Substitutions in a nanobody against a Eubacteriales cytosolic protein

Our target was a cytosolic protein from Eubacteriales, or possibly one domain of it: MTHSSVGDFTYNPKTGAVSKMKGGGHGQANIEFLEANGLEYNIVKVYDNGVRIGNIPDHKVKAKRTGTNQSWFPESWSESDIAKAGAYIGNLLENVNAADGVTVFGNYNGVRVGVIRTNGRISTIFPDAASQP

We started from this nanobody, numbered sequentially along its chain: QLQLVETGGGLVKPGGSLRLSCVVSGFISRYALRAWVRQAPGKELEWVSSIYLNTGSTYYEDSVKGRFTISTDNAKNTLYLQMSSLKPEDTAVYYCARLTLKSTDDLRLNTHWGQGTQVTVSS

Backbone model:
């Protein structure tokens, strides 16, 4: 599963049943996974460009359980679209040397996209929950 | 609507083998966790094995590890349980199921069952 698209989860070690969301999960595939496995999600706002923000009550990270700290790319964006956005934004001249853990931003196909590196590689790609065009 | 139909049960001697099938139709998600659950006469429902359709990750109850293999044929929307080295203790009705967060806590809460197929292991 792709971290920024489907997201990461914890599992019951015996049965494999999903228990909590750990992180990522900014694509429509995340919502599909949540619905297939009985996890709740709440879309609080939809920006004009189709970016959705809200929360996931069964998230391991407390701040993501309520409010608007979870963001999803527009429904039409595939995993490939998310990956292309991340590569484009992360490799802009002003962003390419950003330190691990530092969020950098840019616009891709009408969406304000955040990108984070881990171990020198792009690890997290998400739409900005606070600001969209 | 999700539909699950189990086949392949029967009478078999100890040490024998059977292959159970479950044809799935209706609403199908590649992210689903599919499972085999069994109930011996007068016993509670017991989870046996699970598989994620998207990753192929598999899980087994300790008593069946090394003897049972769960698999899928996604082109045919079919879930399998290959059973070998069968023991009298494996005698039960076997159900194909969709597991969710709620059904992990109590298998009786699962609303997505097949009709079941009887497996009998006897000398």

Every structure and every effect on binding that I describe was a computational prediction, and none was measured.

The first mutant was S50N, in CDR2, where the serine hydrogen-bonded to the backbone of target T15. Against the starting design, our initial reference, it was predicted to bind far more weakly. The nanobody could no longer be placed reliably on the target, so I can only suggest that asparagine was too large for the site.

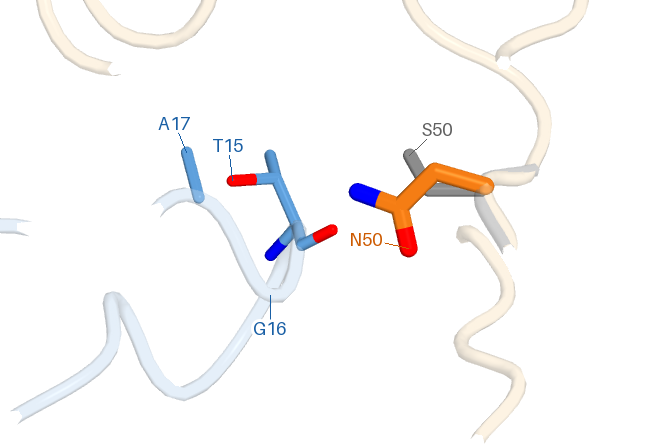
S50N laid onto the reference pose, with the old side chain gray, the new one orange, and target T15, G16 and A17 blue. The close-ups each come from a single predicted structure, whose polar contacts are dashed; the text goes by what most predictions agree on, which may be fewer bonds.

Next came L33F, in CDR1, where the leucine rested against target A17. My read of the prediction was a probable loss in affinity. The new ring reached target Y11, G16, V18 and N37, but the binder's Y52 lost its hold on Y11 and G16. The extra bulk seemed to have displaced a useful neighbour.

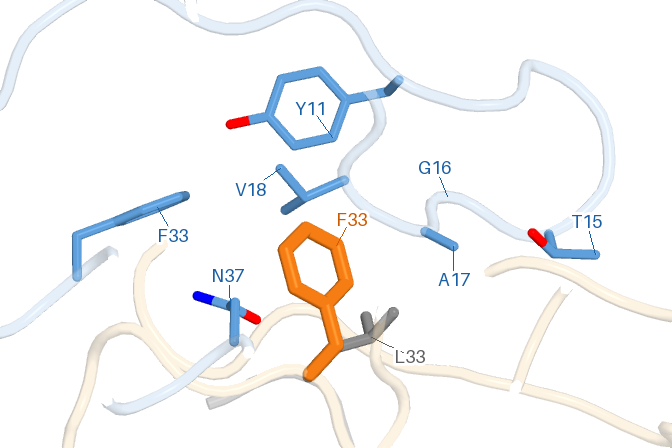
L33F among target Y11, G16, A17, V18 and N37.

L33V replaced that same leucine beside target A17 with a shorter, beta-branched side chain. With it, the binder was expected to bind far less tightly. No dependable pose emerged, but taken with phenylalanine, the result suggested that this spot needed leucine's particular reach and shape.

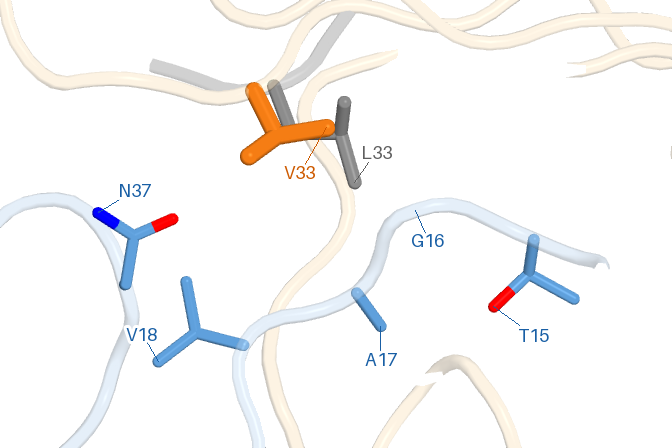
L33V near target G16, A17 and V18.

Back in CDR2, Y59N replaced a tyrosine that lay along the target loop at K14, T15 and G16. The computed call was a large loss of binding. The arrangement of the complex became uncertain, perhaps because a short amide could not cover the loop as a broad ring had.

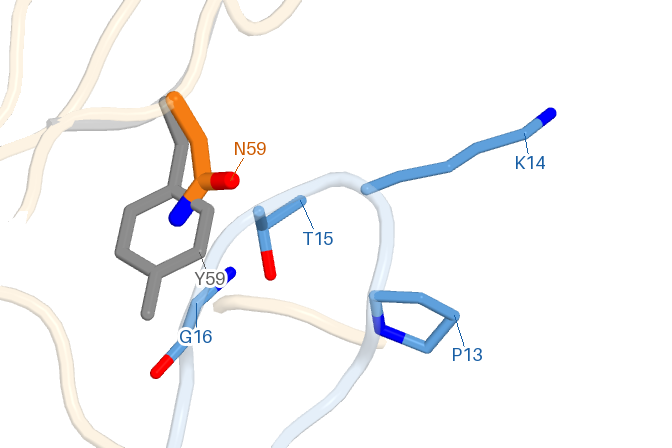
Y59N laid onto the reference pose beside target P13 through G16.

S50H put an imidazole ring in place of the serine that bonded to the backbone of target T15. Compared with the reference, this mutant was predicted to be far weaker. As with asparagine, there was no trustworthy pose, and I inferred that position 50 had little room to spare.

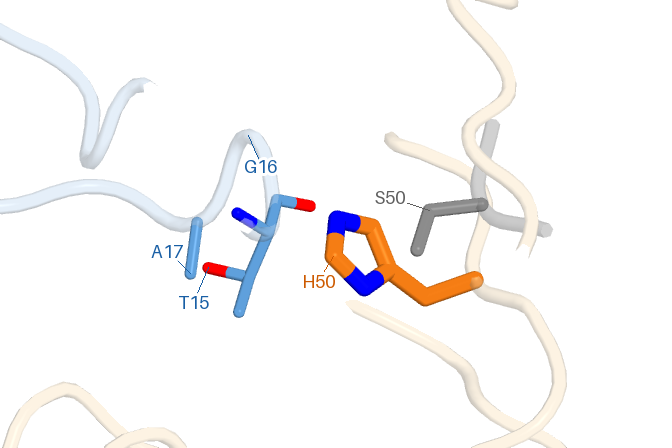
S50H beside target T15, G16 and A17.

In CDR3, L101S changed a leucine that touched target S19 and shared a backbone-to-backbone hydrogen bond with target N37. I read this prediction as a probable gain in affinity, and the mutant became the reference. Serine kept the N37 bond, settled against target V18 and hydrogen-bonded to its backbone. A small hydroxyl apparently suited that accessible stretch of main chain better than a bulky hydrocarbon.

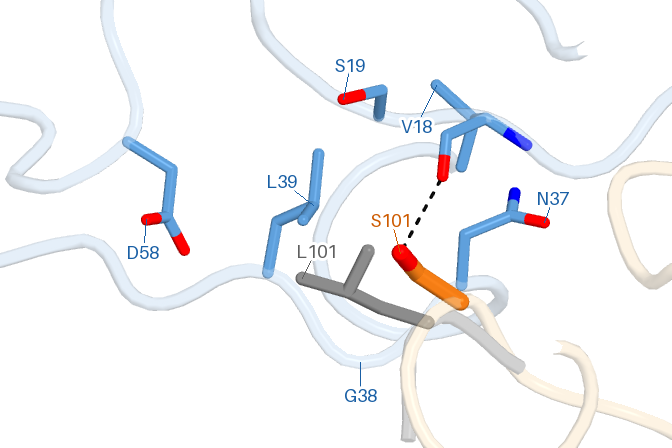
L101S with target V18, S19 and N37.

The next mutant paired S29T with Y59F. The serine only grazed target A36, while the tyrosine covered target K14 through G16. With both substitutions, the binder was expected to bind less tightly. Threonine now leaned on A36 and phenylalanine kept the loop contacts, but the binder's S101 lost its bond to target V18. The tyrosine hydroxyl may have mattered, though neither substitution was tested alone.

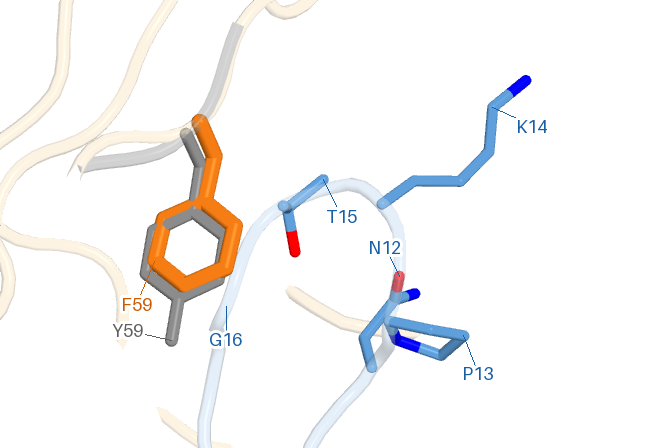
Y59F along target N12 through G16.

R34L in CDR1 and N54D in CDR2 came together, at positions with no consistent contact with the target. The predicted result was a gain in binding, and both joined L101S in the reference. Neither new residue engaged the target steadily, and the binder's S50 lost its bond to target T15. The contacts did not explain the gain or say which substitution supplied it.

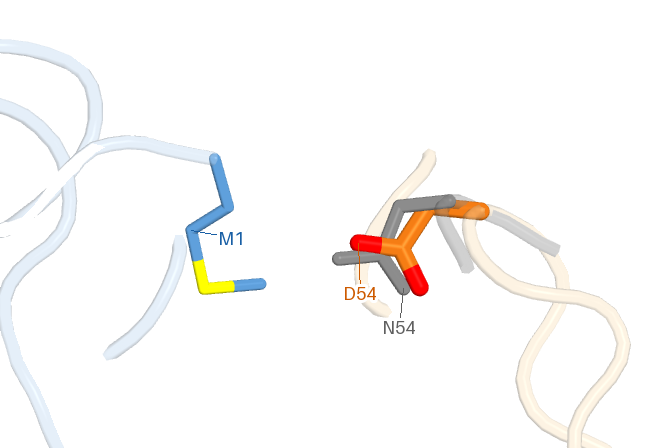
N54D with target M1.

Then Y59Q was combined with S101T, changing the tyrosine on target K14 through G16 and the serine bonded to target V18 and N37. Set against the reference, the mutant was modelled as binding far more weakly. Threonine kept both bonds and added contact with target G38 and L39, whereas glutamine touched only T15. The binder's R98 also lost its bond to target A36, and its T104 left T15 and A17. I suspected the missing ring, but could not clear the threonine.

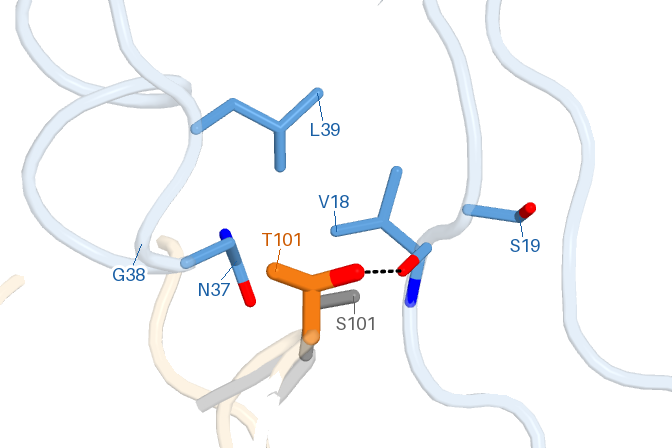
S101T among target V18, N37, G38 and L39.

Y31R and T100Y made up the following mutant. In CDR1, Y31 sat against the target's helical residues V6, E32 and F33, with its backbone bonded to N37, which the binder's T100 also touched. My reading of the computation was a probable large loss in affinity. Arginine retained only F33, the new tyrosine stayed on N37, and the binder's T104 left target A17. Poorer packing on the helices was a plausible cause, although the bulk at position 100 may have contributed.

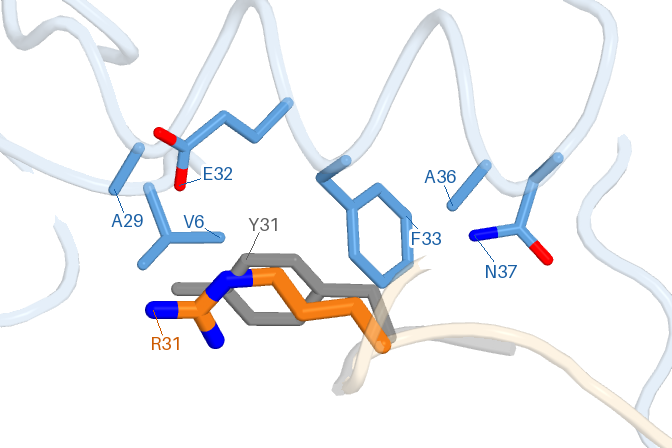
Y31R facing target V6, E32, F33 and N37.

S50G and Y52W both fell in CDR2. By now the serine only brushed target T15, while Y52 lay against target Y11 and G16 and bonded to the backbones of G16 and V18. This pair was expected to bind much less tightly. The nanobody shifted, neither new residue held a steady contact, and its Y59 lost target K14. Tryptophan may have fitted poorly, or glycine may have loosened the region.

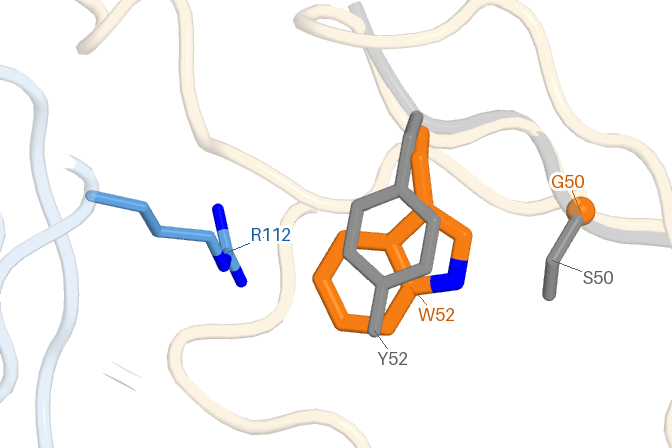
Y52W and S50G with target R112, the reference binder laid onto the mutant's pose.

Y59L put an aliphatic side chain where the tyrosine spanned target K14 through G16. The computed verdict was a loss of binding. Leucine reached only T15, and across the interface the binder's S101 traded its bond to target V18 for bonds to the backbones of N37 and G38. The penalty was milder than in the amide mutants, suggesting that hydrophobic bulk partly stood in for the ring.

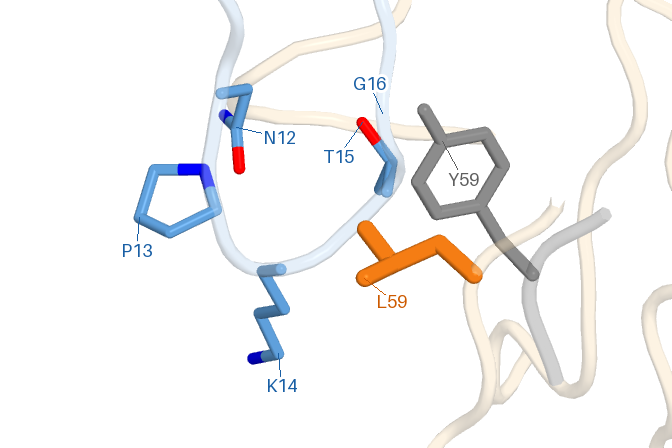
Y59L along target N12 through G16.

Y31L and L33D were made together in CDR1, replacing the tyrosine on target V6, E32 and F33 and a leucine that now just skimmed target A17. Relative to the reference, predicted binding was far weaker. There was no reliable complex to inspect. Removing the ring and partly burying a carboxylate could each have been costly.

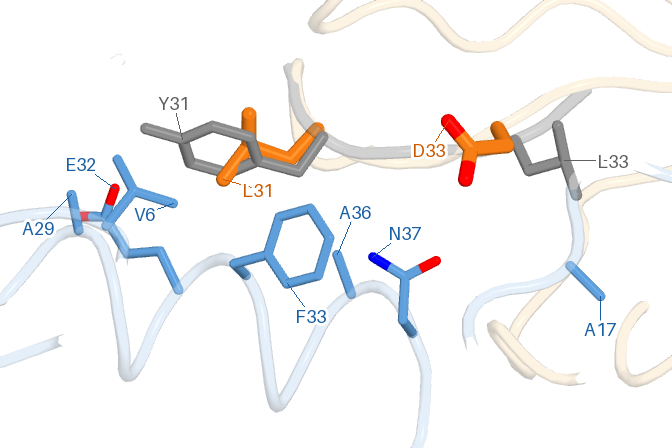
Y31L and L33D laid onto the reference pose near target V6, A17, E32 and F33.

R30K swapped one positive residue for another at a CDR1 position that made no lasting contact with the target. I took the prediction to mean probably no real difference in affinity, and the substitution was not kept. Lysine stayed clear of the target too, presumably leaving little to change.

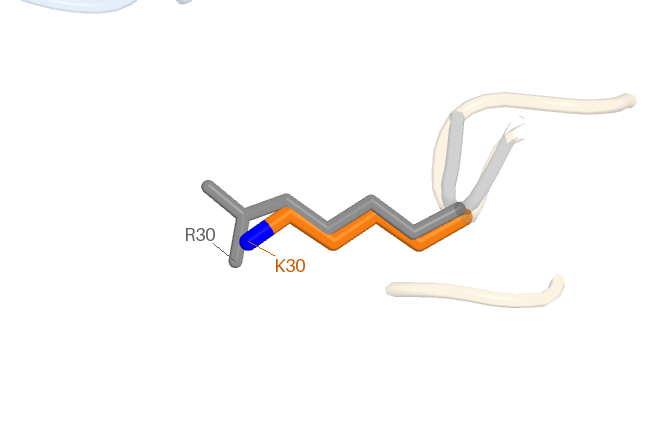
R30K, with no target residue close enough to draw.

Y31Q changed only the tyrosine that lay on target V6, E32 and F33 and bonded through its backbone to N37. With glutamine there, the binder was expected to hold far less tightly. Only the F33 contact survived at this position, although the binder's S50 regained its bond to target T15. A narrow, polar side chain was probably a poor match for the helical surface.

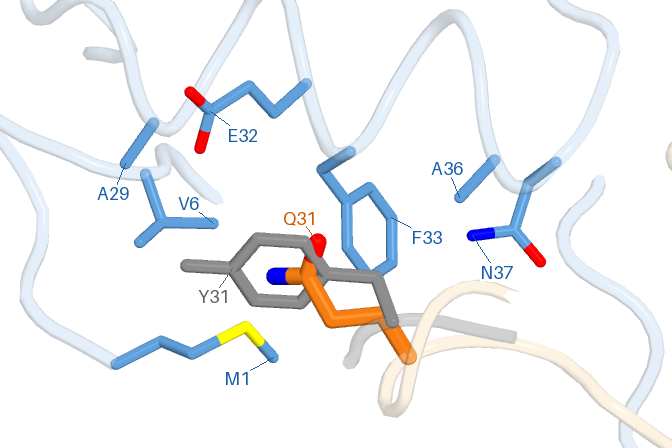
Y31Q facing target V6, E32, F33 and N37.

A32I enlarged a CDR1 alanine that was in glancing contact with target A36. The computed call was essentially no change in binding, so the reference stood. Isoleucine hardly touched A36 either. Elsewhere, the binder's S50 and R98 gained hydrogen bonds while its S101 and T104 lost contacts, and these shifts may have cancelled out.

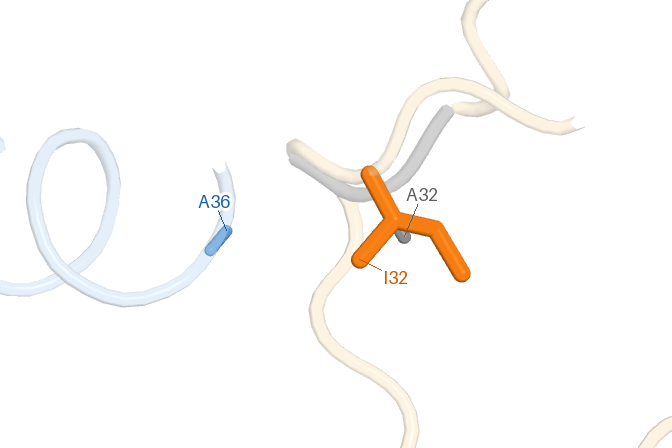
A32I beside target A36.

Y52R replaced the CDR2 tyrosine that rested on target Y11 and G16 and bonded to the backbones of G16 and V18. Versus the reference, this mutant was predicted to bind more tightly, and it was carried forward. Arginine kept the Y11 contact and the G16 bond, and exchanged the V18 bond for one to target N37. Nearby, the binder's L33 reached target G16, its S50 bonded to T15 again, and its Y59 extended to P13. A long, flexible hydrogen-bond donor probably bridged the target's loop and helix while letting its neighbours settle.

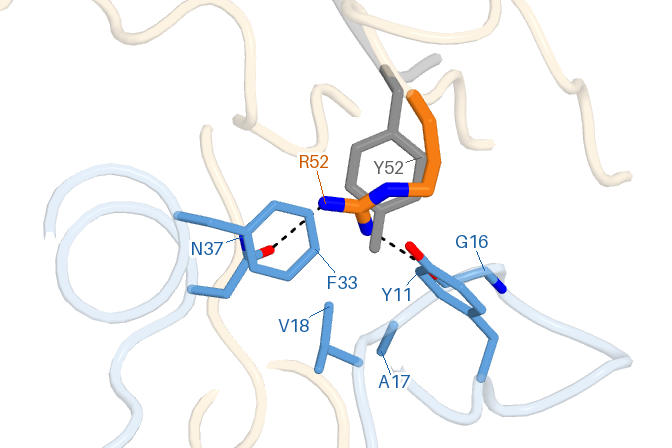
Y52R among target Y11, G16, V18 and N37.

The best design therefore carried R34L, Y52R, N54D and L101S. It had a confidently modelled interface and was predicted to bind far better than the start: QLQLVETGGGLVKPGGSLRLSCVVSGFISRYALLAWVRQAPGKELEWVSSIRLDTGSTYYEDSVKGRFTISTDNAKNTLYLQMSSLKPEDTAVYYCARLTSKSTDDLRLNTHWGQGTQVTVSS

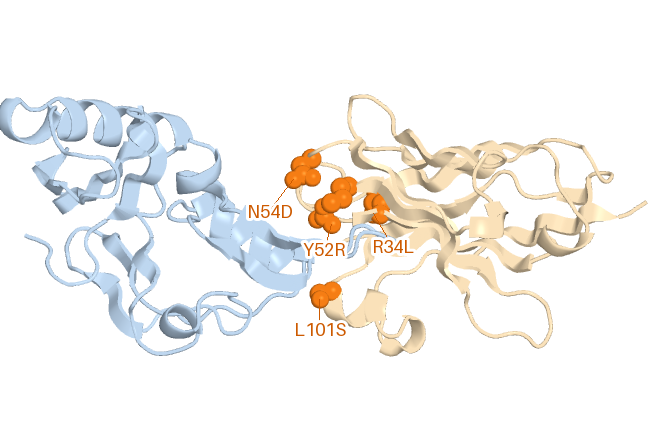
The final complex, with the target pale blue, the binder pale orange, and the substituted side chains as orange spheres.

So what did this target want from a binder? The predictions favored tyrosine at binder position 31, against the helices at target V6, E32 and F33, and tyrosine at 59, along the target loop from P13 to G16. They also favored hydrogen-bond donors that fitted the target's backbone: serine at 50 for T15, serine at 101 for V18, and arginine at 52 for G16, with the last two also engaging N37. Leucine suited position 33, while L34 and D54 helped as a pair for reasons that remained unclear.

Binder positions 30 and 32 tolerated the substitutions tried. The things to avoid, by these predictions, were larger side chains at 50, a bulkier or shorter residue at 33, and giving up either aromatic ring at 31 or 59, especially for a polar amide.